# Interface edits in an antibody Fv against a Perkinsus olseni protein

The target was the immunoglobulin super DCC subclass member from Perkinsus olseni, possibly a single domain of it.

Target sequence: MYFFVNALVIALVAANNACNDVDKNTINGQLFPGYLWHCSKDALLAPKKLIPKCLEEGCGLTDKCAQCFGDFGQCGLSCVEQCLVKPSDPACKACMDKNNCNAPLLTCTGLSQIMPAPTKVSMQCK

Starting Fv, with heavy (HC) and light (LC) chains each numbered sequentially: VH: QVQLVQSGAEVKKPGASVKVSCKAFGYTFTTGSMHWVRQAPGQGLEWVGWIMTEYGLTNYAQKFQGRVTMTRDTSISTAYMELSRLRSDDTAVYYCAREDEDLVGFDIWGQGTMVTVSS VL: DIQMTQSPSSVSASVGDRVTIACRASESSSYSLNWYQQRPGKAPQLLIYAADTLHSGVPSRFSGSGSGTDFTLTINSLQPEDFATYYCQQGSGLRFTFGGGTKLEIK

Computed backbone of the complex, before any changes:
Amino acid sequence: MYFFVNALVIALVAANNACNDVDKNTINGQLFPGYLWHCSKDALLAPKKLIPKCLEEGCGLTDKCAQCFGDFGQCGLSCVEQCLVKPSDPACKACMDKNNCNAPLLTCTGLSQIMPAPTKVSMQCK
Amino acid sequence: QVQLVQSGAEVKKPGASVKVSCKAFGYTFTTGSMHWVRQAPGQGLEWVGWIMTEYGLTNYAQKFQGRVTMTRDTSISTAYMELSRLRSDDTAVYYCAREDEDLVGFDIWGQGTMVTVSS
Amino acid sequence: DIQMTQSPSSVSASVGDRVTIACRASESSSYSLNWYQQRPGKAPQLLIYAADTLHSGVPSRFSGSGSGTDFTLTINSLQPEDFATYYCQQGSGLRFTFGGGTKLEIK
């Protein structure tokens, strides 16, 4: 159990810096946080599968980069009550940090910091 | 064996409520979601709503908003659908169906529960 | 809510025939398009998910195709056990919709 859990965590962390420079430019765009929120609301039943598809189609992210956000959304299911309606609420960030959702996203994407929380849903990524 | 076993048939009068149960066997109940689907005699399938079994979050078809409540009890691996203010056109077989978190299809279905609403 | 239009509503065919059933969604969705088979008096069974992926144990004579708003189910060599009603299903906005069904009858 303990060794197996560590091996699984290493495999997830080993998928680091998965976002290339074009991906990172898109993610740092002003509309991306609101578009990720849109994708996440539509993907509640299968975030790990559906968020990457939404980001690939709407943002043009590479598959491995988009998968980082699928894992992020899956982790965030524990925080739906705090995050779904108002992701900018400090309770959302506190819940995501408590559930260890934010740090693995940074490692997976290679971003230096988490995107700012959106205040408005966006139907466009760019 | 993975299966969903539903409660027995019910006969109700208009204005009453019905609560149908769906017990899961052979898989981890808290993975994925449980959907409810109904079928009136001789008619097609109609989606009623879902519940995420771990979190209890629900969503309902617009037609059923305000009349349906979906709940679950994870200690006995059982999902419930309660439909209130019953009308004769609520007469249908009600199915529960599982959706795996990695699949977006209903891969396991209960046997169905006939609910008859008549005066 | 997404509307799913399924055609034809019924079809008569012979064993060995190729049958194609169409499903059209009123809008595109990131949710998968699924196909179900329902035999009389039975619960539906999943045939195809993600538009084109066969569910475990489904014979290879079944296939699905399509994208966006237009999808088809094809049975390439109709067998006696294939006479049933077929439903497409998709979601949008966290809600799900079935097509009206296609009843496949023996000619």

All structures and outcomes were computed rather than measured, with each effect judged by comparing predicted interfaces.

## Design 1: LC S30I

LC S30I replaced a CDR-L1 serine that grazed target Leu50 and Lys53. The edit left the predicted stability of the complex about unchanged, and the starting design remained the incumbent.

The isoleucine found no stable partner. HC Met52 and HC Leu103 gained packing against target Leu45, while LC Tyr31 lost its hydrogen bond to the target Asp42 backbone, so gains and losses may have cancelled.

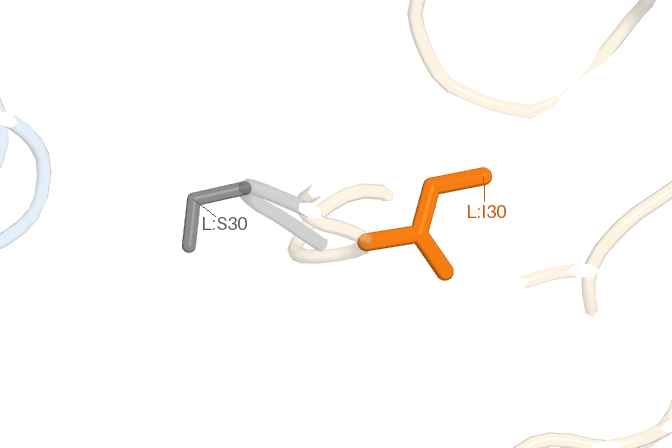
LC S30I, with the old binder overlaid on the new pose, the old side chain gray and the new one orange; target residues, blue in close-ups, lie too far away to appear. Throughout, dashed lines are the polar contacts of just the one model drawn; the description keeps to bonds found in a majority of the models.

## Design 2: LC S32P

LC S32P altered another CDR-L1 serine, which lightly touched target Lys49. Relative to the incumbent, predicted affinity was raised, and the edit was carried forward.

The proline made no lasting target contact, although HC Met52 gained packing against target Leu45. Because proline restricts the backbone, it may have favored a useful conformation of CDR-L1.

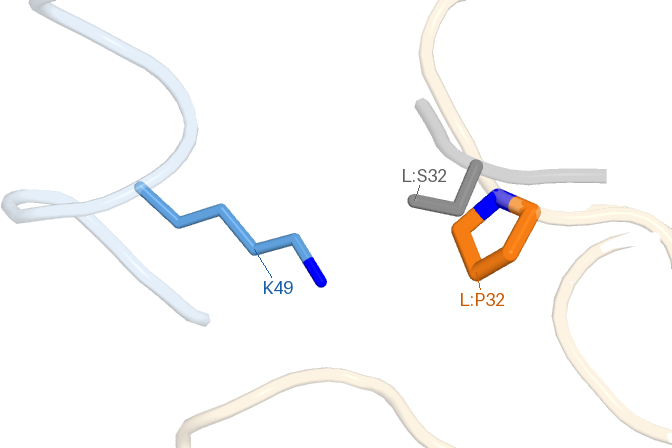
LC S32P, shown with target Lys49.

## Design 3: HC Y55W and LC F96P

HC Y55W enlarged a CDR-H2 tyrosine that lay against target Leu77 and Ser78, and LC F96P replaced a CDR-L3 ring resting on target Leu45. In the prediction, the pair underperformed the incumbent by a wide margin and was dropped.

The tryptophan kept only target Leu77, and the proline had no steady partner. HC Met52 also lost target Leu45, and LC Leu94 lost target Leu44. Uncovering these loop leucines was a plausible cause, but the two edits were not separated.

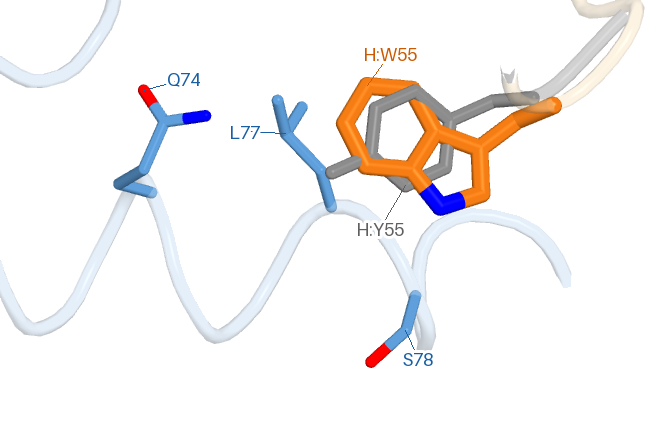
HC Y55W, shown with target Gln74, Leu77 and Ser78.

## Design 4: HC M52I and LC S30I

HC M52I changed a CDR-H2 methionine that contacted target Leu44, Leu45 and Leu77. LC S30I replaced a serine that now lay against target Lys53 and hydrogen-bonded to it through its own backbone. The model indicated a stronger interface, and both edits joined the incumbent.

HC Ile52 packed against target Leu45 alone. LC Ile30 kept the backbone bond and spread across target Asp42, Ala43, Leu50 and Cys54. Burial of this partly apolar helical surface may have helped. The same edit had been neutral in Design 1, so either LC Pro32 changed its setting or HC Ile52 contributed to the gain, or both.

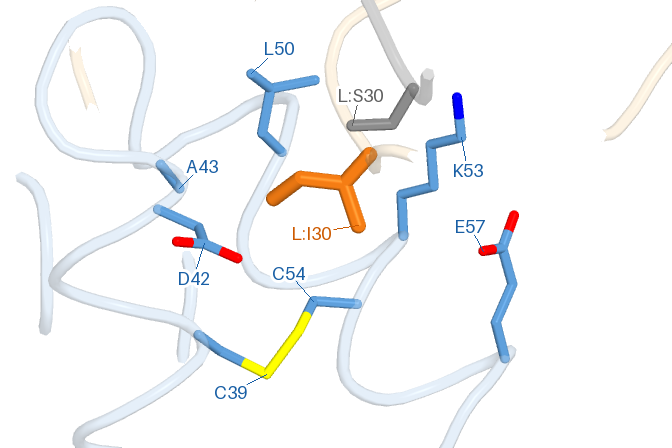
LC S30I among target residues including Asp42, Ala43, Leu50, Lys53 and Cys54.

## Design 5: HC I52R and LC L94V

HC I52R put a charge where isoleucine met target Leu45, and LC L94V shortened a CDR-L3 leucine lying on target Leu44. Together they were predicted to destabilize the complex, and neither was kept.

Both packing contacts survived, and the arginine added hydrogen bonds to the backbone of target Leu44 and Leu45. The contacts therefore did not explain the loss, though the cost of burying a charge beside leucines may have outweighed the new bonds.

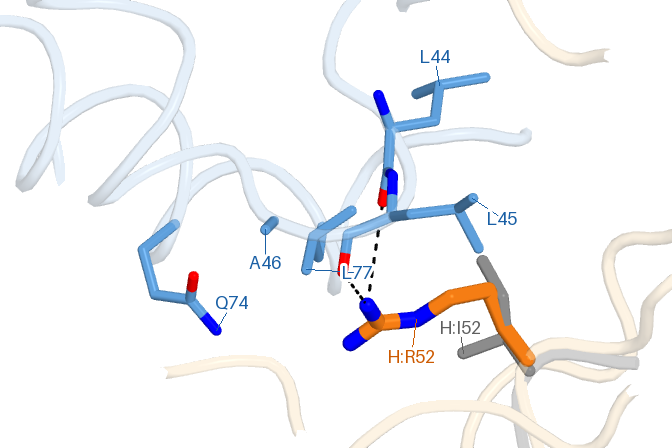
HC I52R, shown with target Leu44, Leu45, Ala46, Gln74 and Leu77.

## Design 6: HC S33A and HC I52N

HC S33A and HC I52N both bordered target Leu45, which the CDR-H1 serine brushed and the isoleucine packed against. Computed affinity was lowered, and the incumbent stood.

The alanine remained marginal, while the asparagine left target Leu45 and only skimmed target Leu77. In CDR-H3, HC Leu103 took over the contact of HC Val104 with target Lys49. A small polar amide probably covered the target leucine less well than isoleucine, although the alanine could have shared the cost.

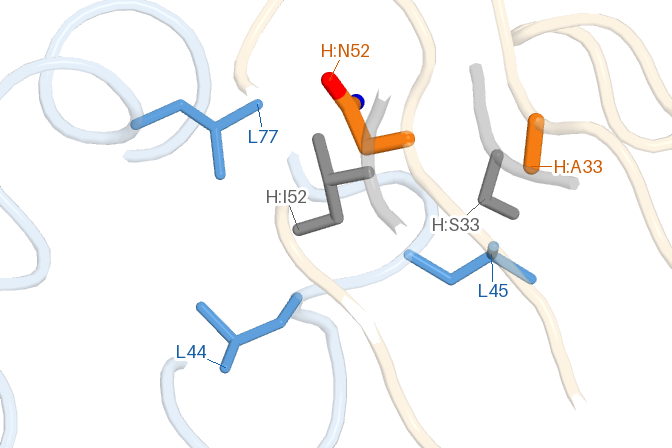
HC I52N and HC S33A, shown with target Leu44, Leu45 and Leu77.

## Design 7: HC S33L and HC W50Y

HC S33L enlarged the serine at the edge of target Leu45, and HC W50Y replaced a CDR-H2 tryptophan covering target Leu44 and Leu45. The modelled design ranked far below the incumbent and was discarded.

The binder could not be placed reliably on the target, so no new contacts could be assigned. Crowding by the leucine and loss of the broad indole surface were both possible causes.

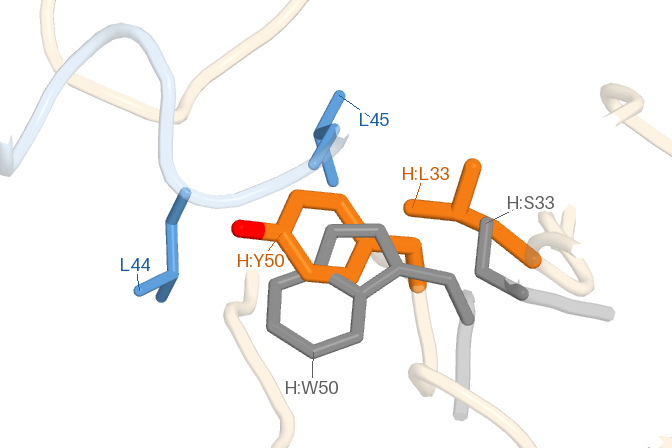
HC W50Y and HC S33L, shown with target Leu44 and Leu45.

## Design 8: LC P32T

LC P32T exchanged the CDR-L1 proline, which made only glancing contact with target Leu50. The model reported a much weaker interface, and the proline was retained.

The threonine held no steady contact. HC Leu103 gained target Ala46 and Leu50, while HC Val104 lost target Lys49. With both serine and threonine ranked below proline in single edits, this position appeared to act through loop shape.

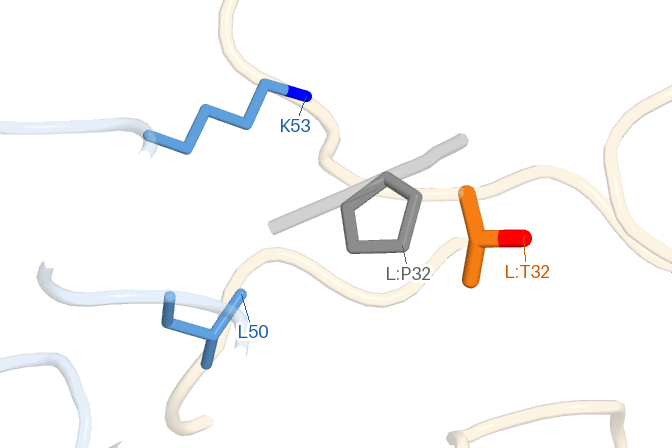
LC P32T, shown with target Leu50 and Lys53.

## Design 9: HC E101N

HC E101N removed the charge of a CDR-H3 glutamate that loosely bordered target Leu45, Ala46, Lys49 and Gln74. The complex was predicted to be about as stable as before, so the incumbent was unchanged.

The asparagine settled against target Ala46. Its tolerance suggested that a negative charge here contributed little, despite the nearby target lysine.

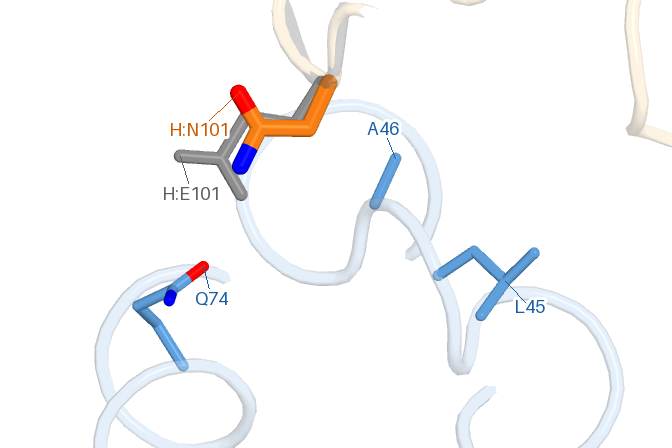
HC E101N, shown with target Leu45, Ala46 and Gln74.

## Design 10: HC E99F and LC S92K

HC E99F replaced a CDR-H3 glutamate that just reached target Leu45, and LC S92K replaced a CDR-L3 serine with no consistent target contact. Expected affinity rose relative to the incumbent, and both edits were adopted.

The phenylalanine packed against target Leu45, whereas the lysine found no steady partner. LC Tyr31 regained packing and a backbone-directed hydrogen bond at target Asp42, and HC Tyr55 replaced HC Leu57 against target Val80. Exchanging a carboxylate for an aromatic ring beside a leucine was the likelier source of the gain, but no design isolated it.

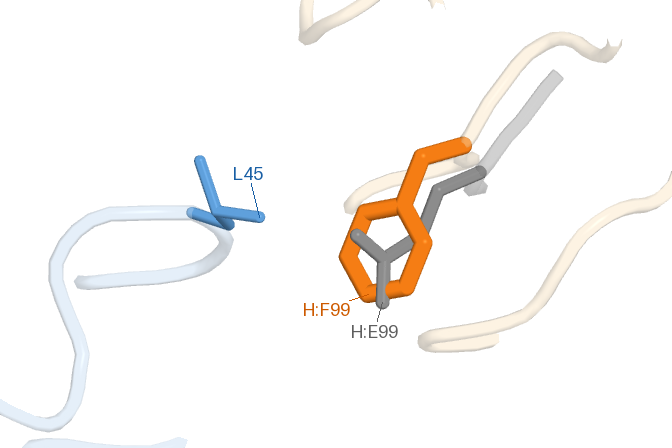
HC E99F, shown with target Leu45.

## Design 11: LC I30V

LC I30V trimmed one carbon from the isoleucine spanning target Asp42, Ala43, Leu50, Lys53 and Cys54. The design roughly matched the incumbent in the prediction and did not replace it.

The valine kept the backbone hydrogen bond to target Lys53 and packed against target Lys53 and Cys54. LC Tyr31 picked up target Ala43, perhaps compensating for the shorter reach.

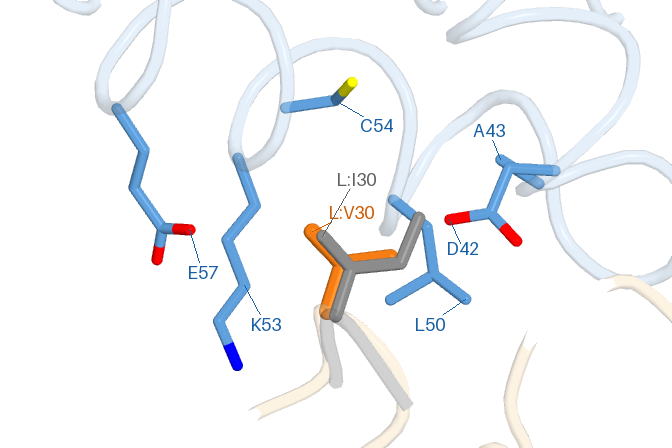
LC I30V, shown with target Asp42, Ala43, Leu50, Lys53, Cys54 and Glu57.

## Design 12: HC F99I and LC L94M

HC F99I removed the ring lying on target Leu45, and LC L94M lengthened the side chain touching target Leu44. The combination destabilized the modelled complex and was set aside.

The methionine reached target Lys41 and Asp42 as well as Leu44, but the isoleucine made no sustained contact. The wider methionine footprint apparently did not offset the lost cover on target Leu45, although its flexibility may have carried a cost of its own.

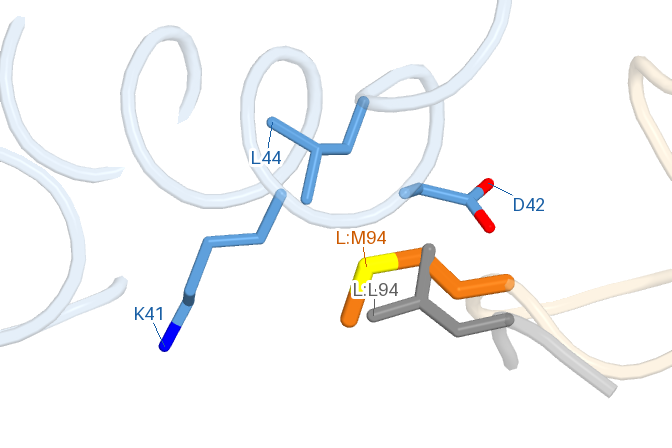
LC L94M, shown with target Lys41, Asp42 and Leu44.

## Design 13: HC V104G and LC Y31R

HC V104G deleted a CDR-H3 side chain seated against target Ala46, Lys49 and Leu50. LC Y31R replaced a CDR-L1 tyrosine that packed against target Asp42 and Leu50 and hydrogen-bonded to the backbone of target Asp42 and Leu45. Predicted affinity fell, and the incumbent was kept.

The glycine lost the valine's contacts. The arginine still touched target Leu50 and bonded to the backbone of target Asp42 and Leu44, while HC Ile52 lost target Leu44. Reduced apolar packing, from either edit, was a likely reason.

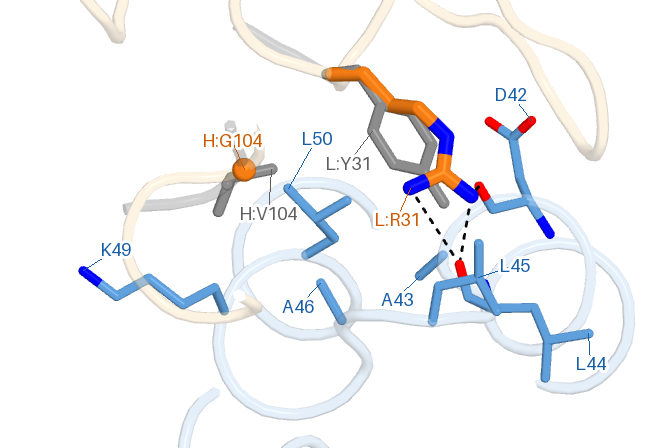
LC Y31R and HC V104G, shown with target Asp42 through Ala46, Lys49 and Leu50.

## Design 14: HC W50M and LC Y31I

HC W50M replaced the tryptophan on target Leu45, and LC Y31I replaced the tyrosine that bonded to the target backbone and lay against target Asp42 and Leu50. According to the model, the pair weakened the interface, and it was not carried forward.

The methionine only grazed target Leu45. The isoleucine, lacking a hydroxyl, lost both hydrogen bonds and scarcely reached target Asp42 and Leu50. These aliphatic side chains seemed too small to stand in for the rings, though their separate costs were unresolved.

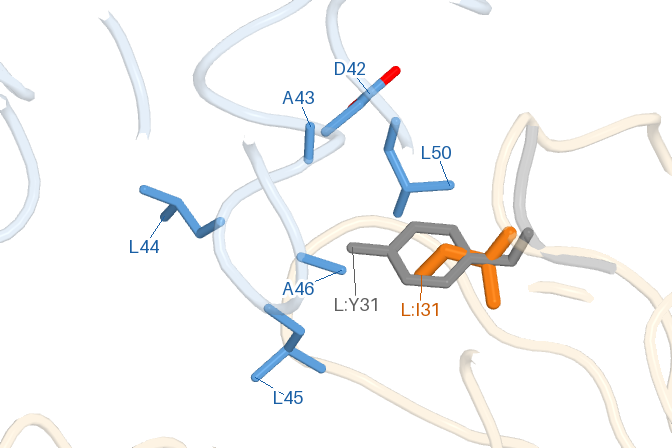
LC Y31I, shown with target Asp42 through Ala46 and Leu50.

## The combination of HC M52I, HC E99F, LC S30I, LC S32P and LC S92K

Design 10 was the best overall, with a confidently predicted interface that ranked far above that of the starting design.

Final sequence: VH: QVQLVQSGAEVKKPGASVKVSCKAFGYTFTTGSMHWVRQAPGQGLEWVGWIITEYGLTNYAQKFQGRVTMTRDTSISTAYMELSRLRSDDTAVYYCARFDEDLVGFDIWGQGTMVTVSS VL: DIQMTQSPSSVSASVGDRVTIACRASESSIYPLNWYQQRPGKAPQLLIYAADTLHSGVPSRFSGSGSGTDFTLTINSLQPEDFATYYCQQGKGLRFTFGGGTKLEIK

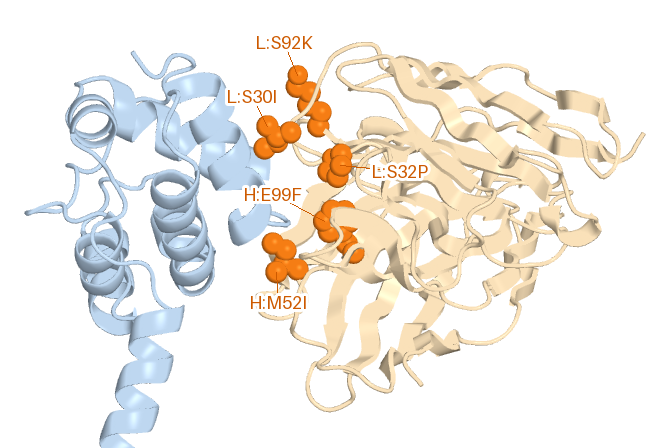
The final complex, with the target pale blue, the binder pale orange and the side chains that differ from the start as orange spheres.

The predictions favored a hydrophobic enclosure around the target loop at Leu44 and Leu45. Aromatic HC Trp50, HC Phe99 and LC Phe96 surrounded target Leu45, HC Ile52 touched both leucines, and LC Leu94 covered target Leu44. LC Tyr31 combined ring packing with hydrogen bonds to the target backbone.

On the neighboring helices, the preferred designs placed HC Val104 against target Lys49 and Leu50, HC Tyr55 against target Leu77, Ser78 and Val80, and isoleucine or valine at LC position 30 against target Lys53 and Cys54. Proline at LC position 32 was the best-isolated preference, despite little direct contact. HC Glu101 hydrogen-bonded to target Gln74 in the final model, although asparagine had served about equally well earlier.

The predictions argued against replacing that proline. On the weaker evidence of paired edits, they also disfavored polar or charged residues at HC position 52, glycine at HC position 104, and shrinking or removing the aromatic side chains around target Leu45.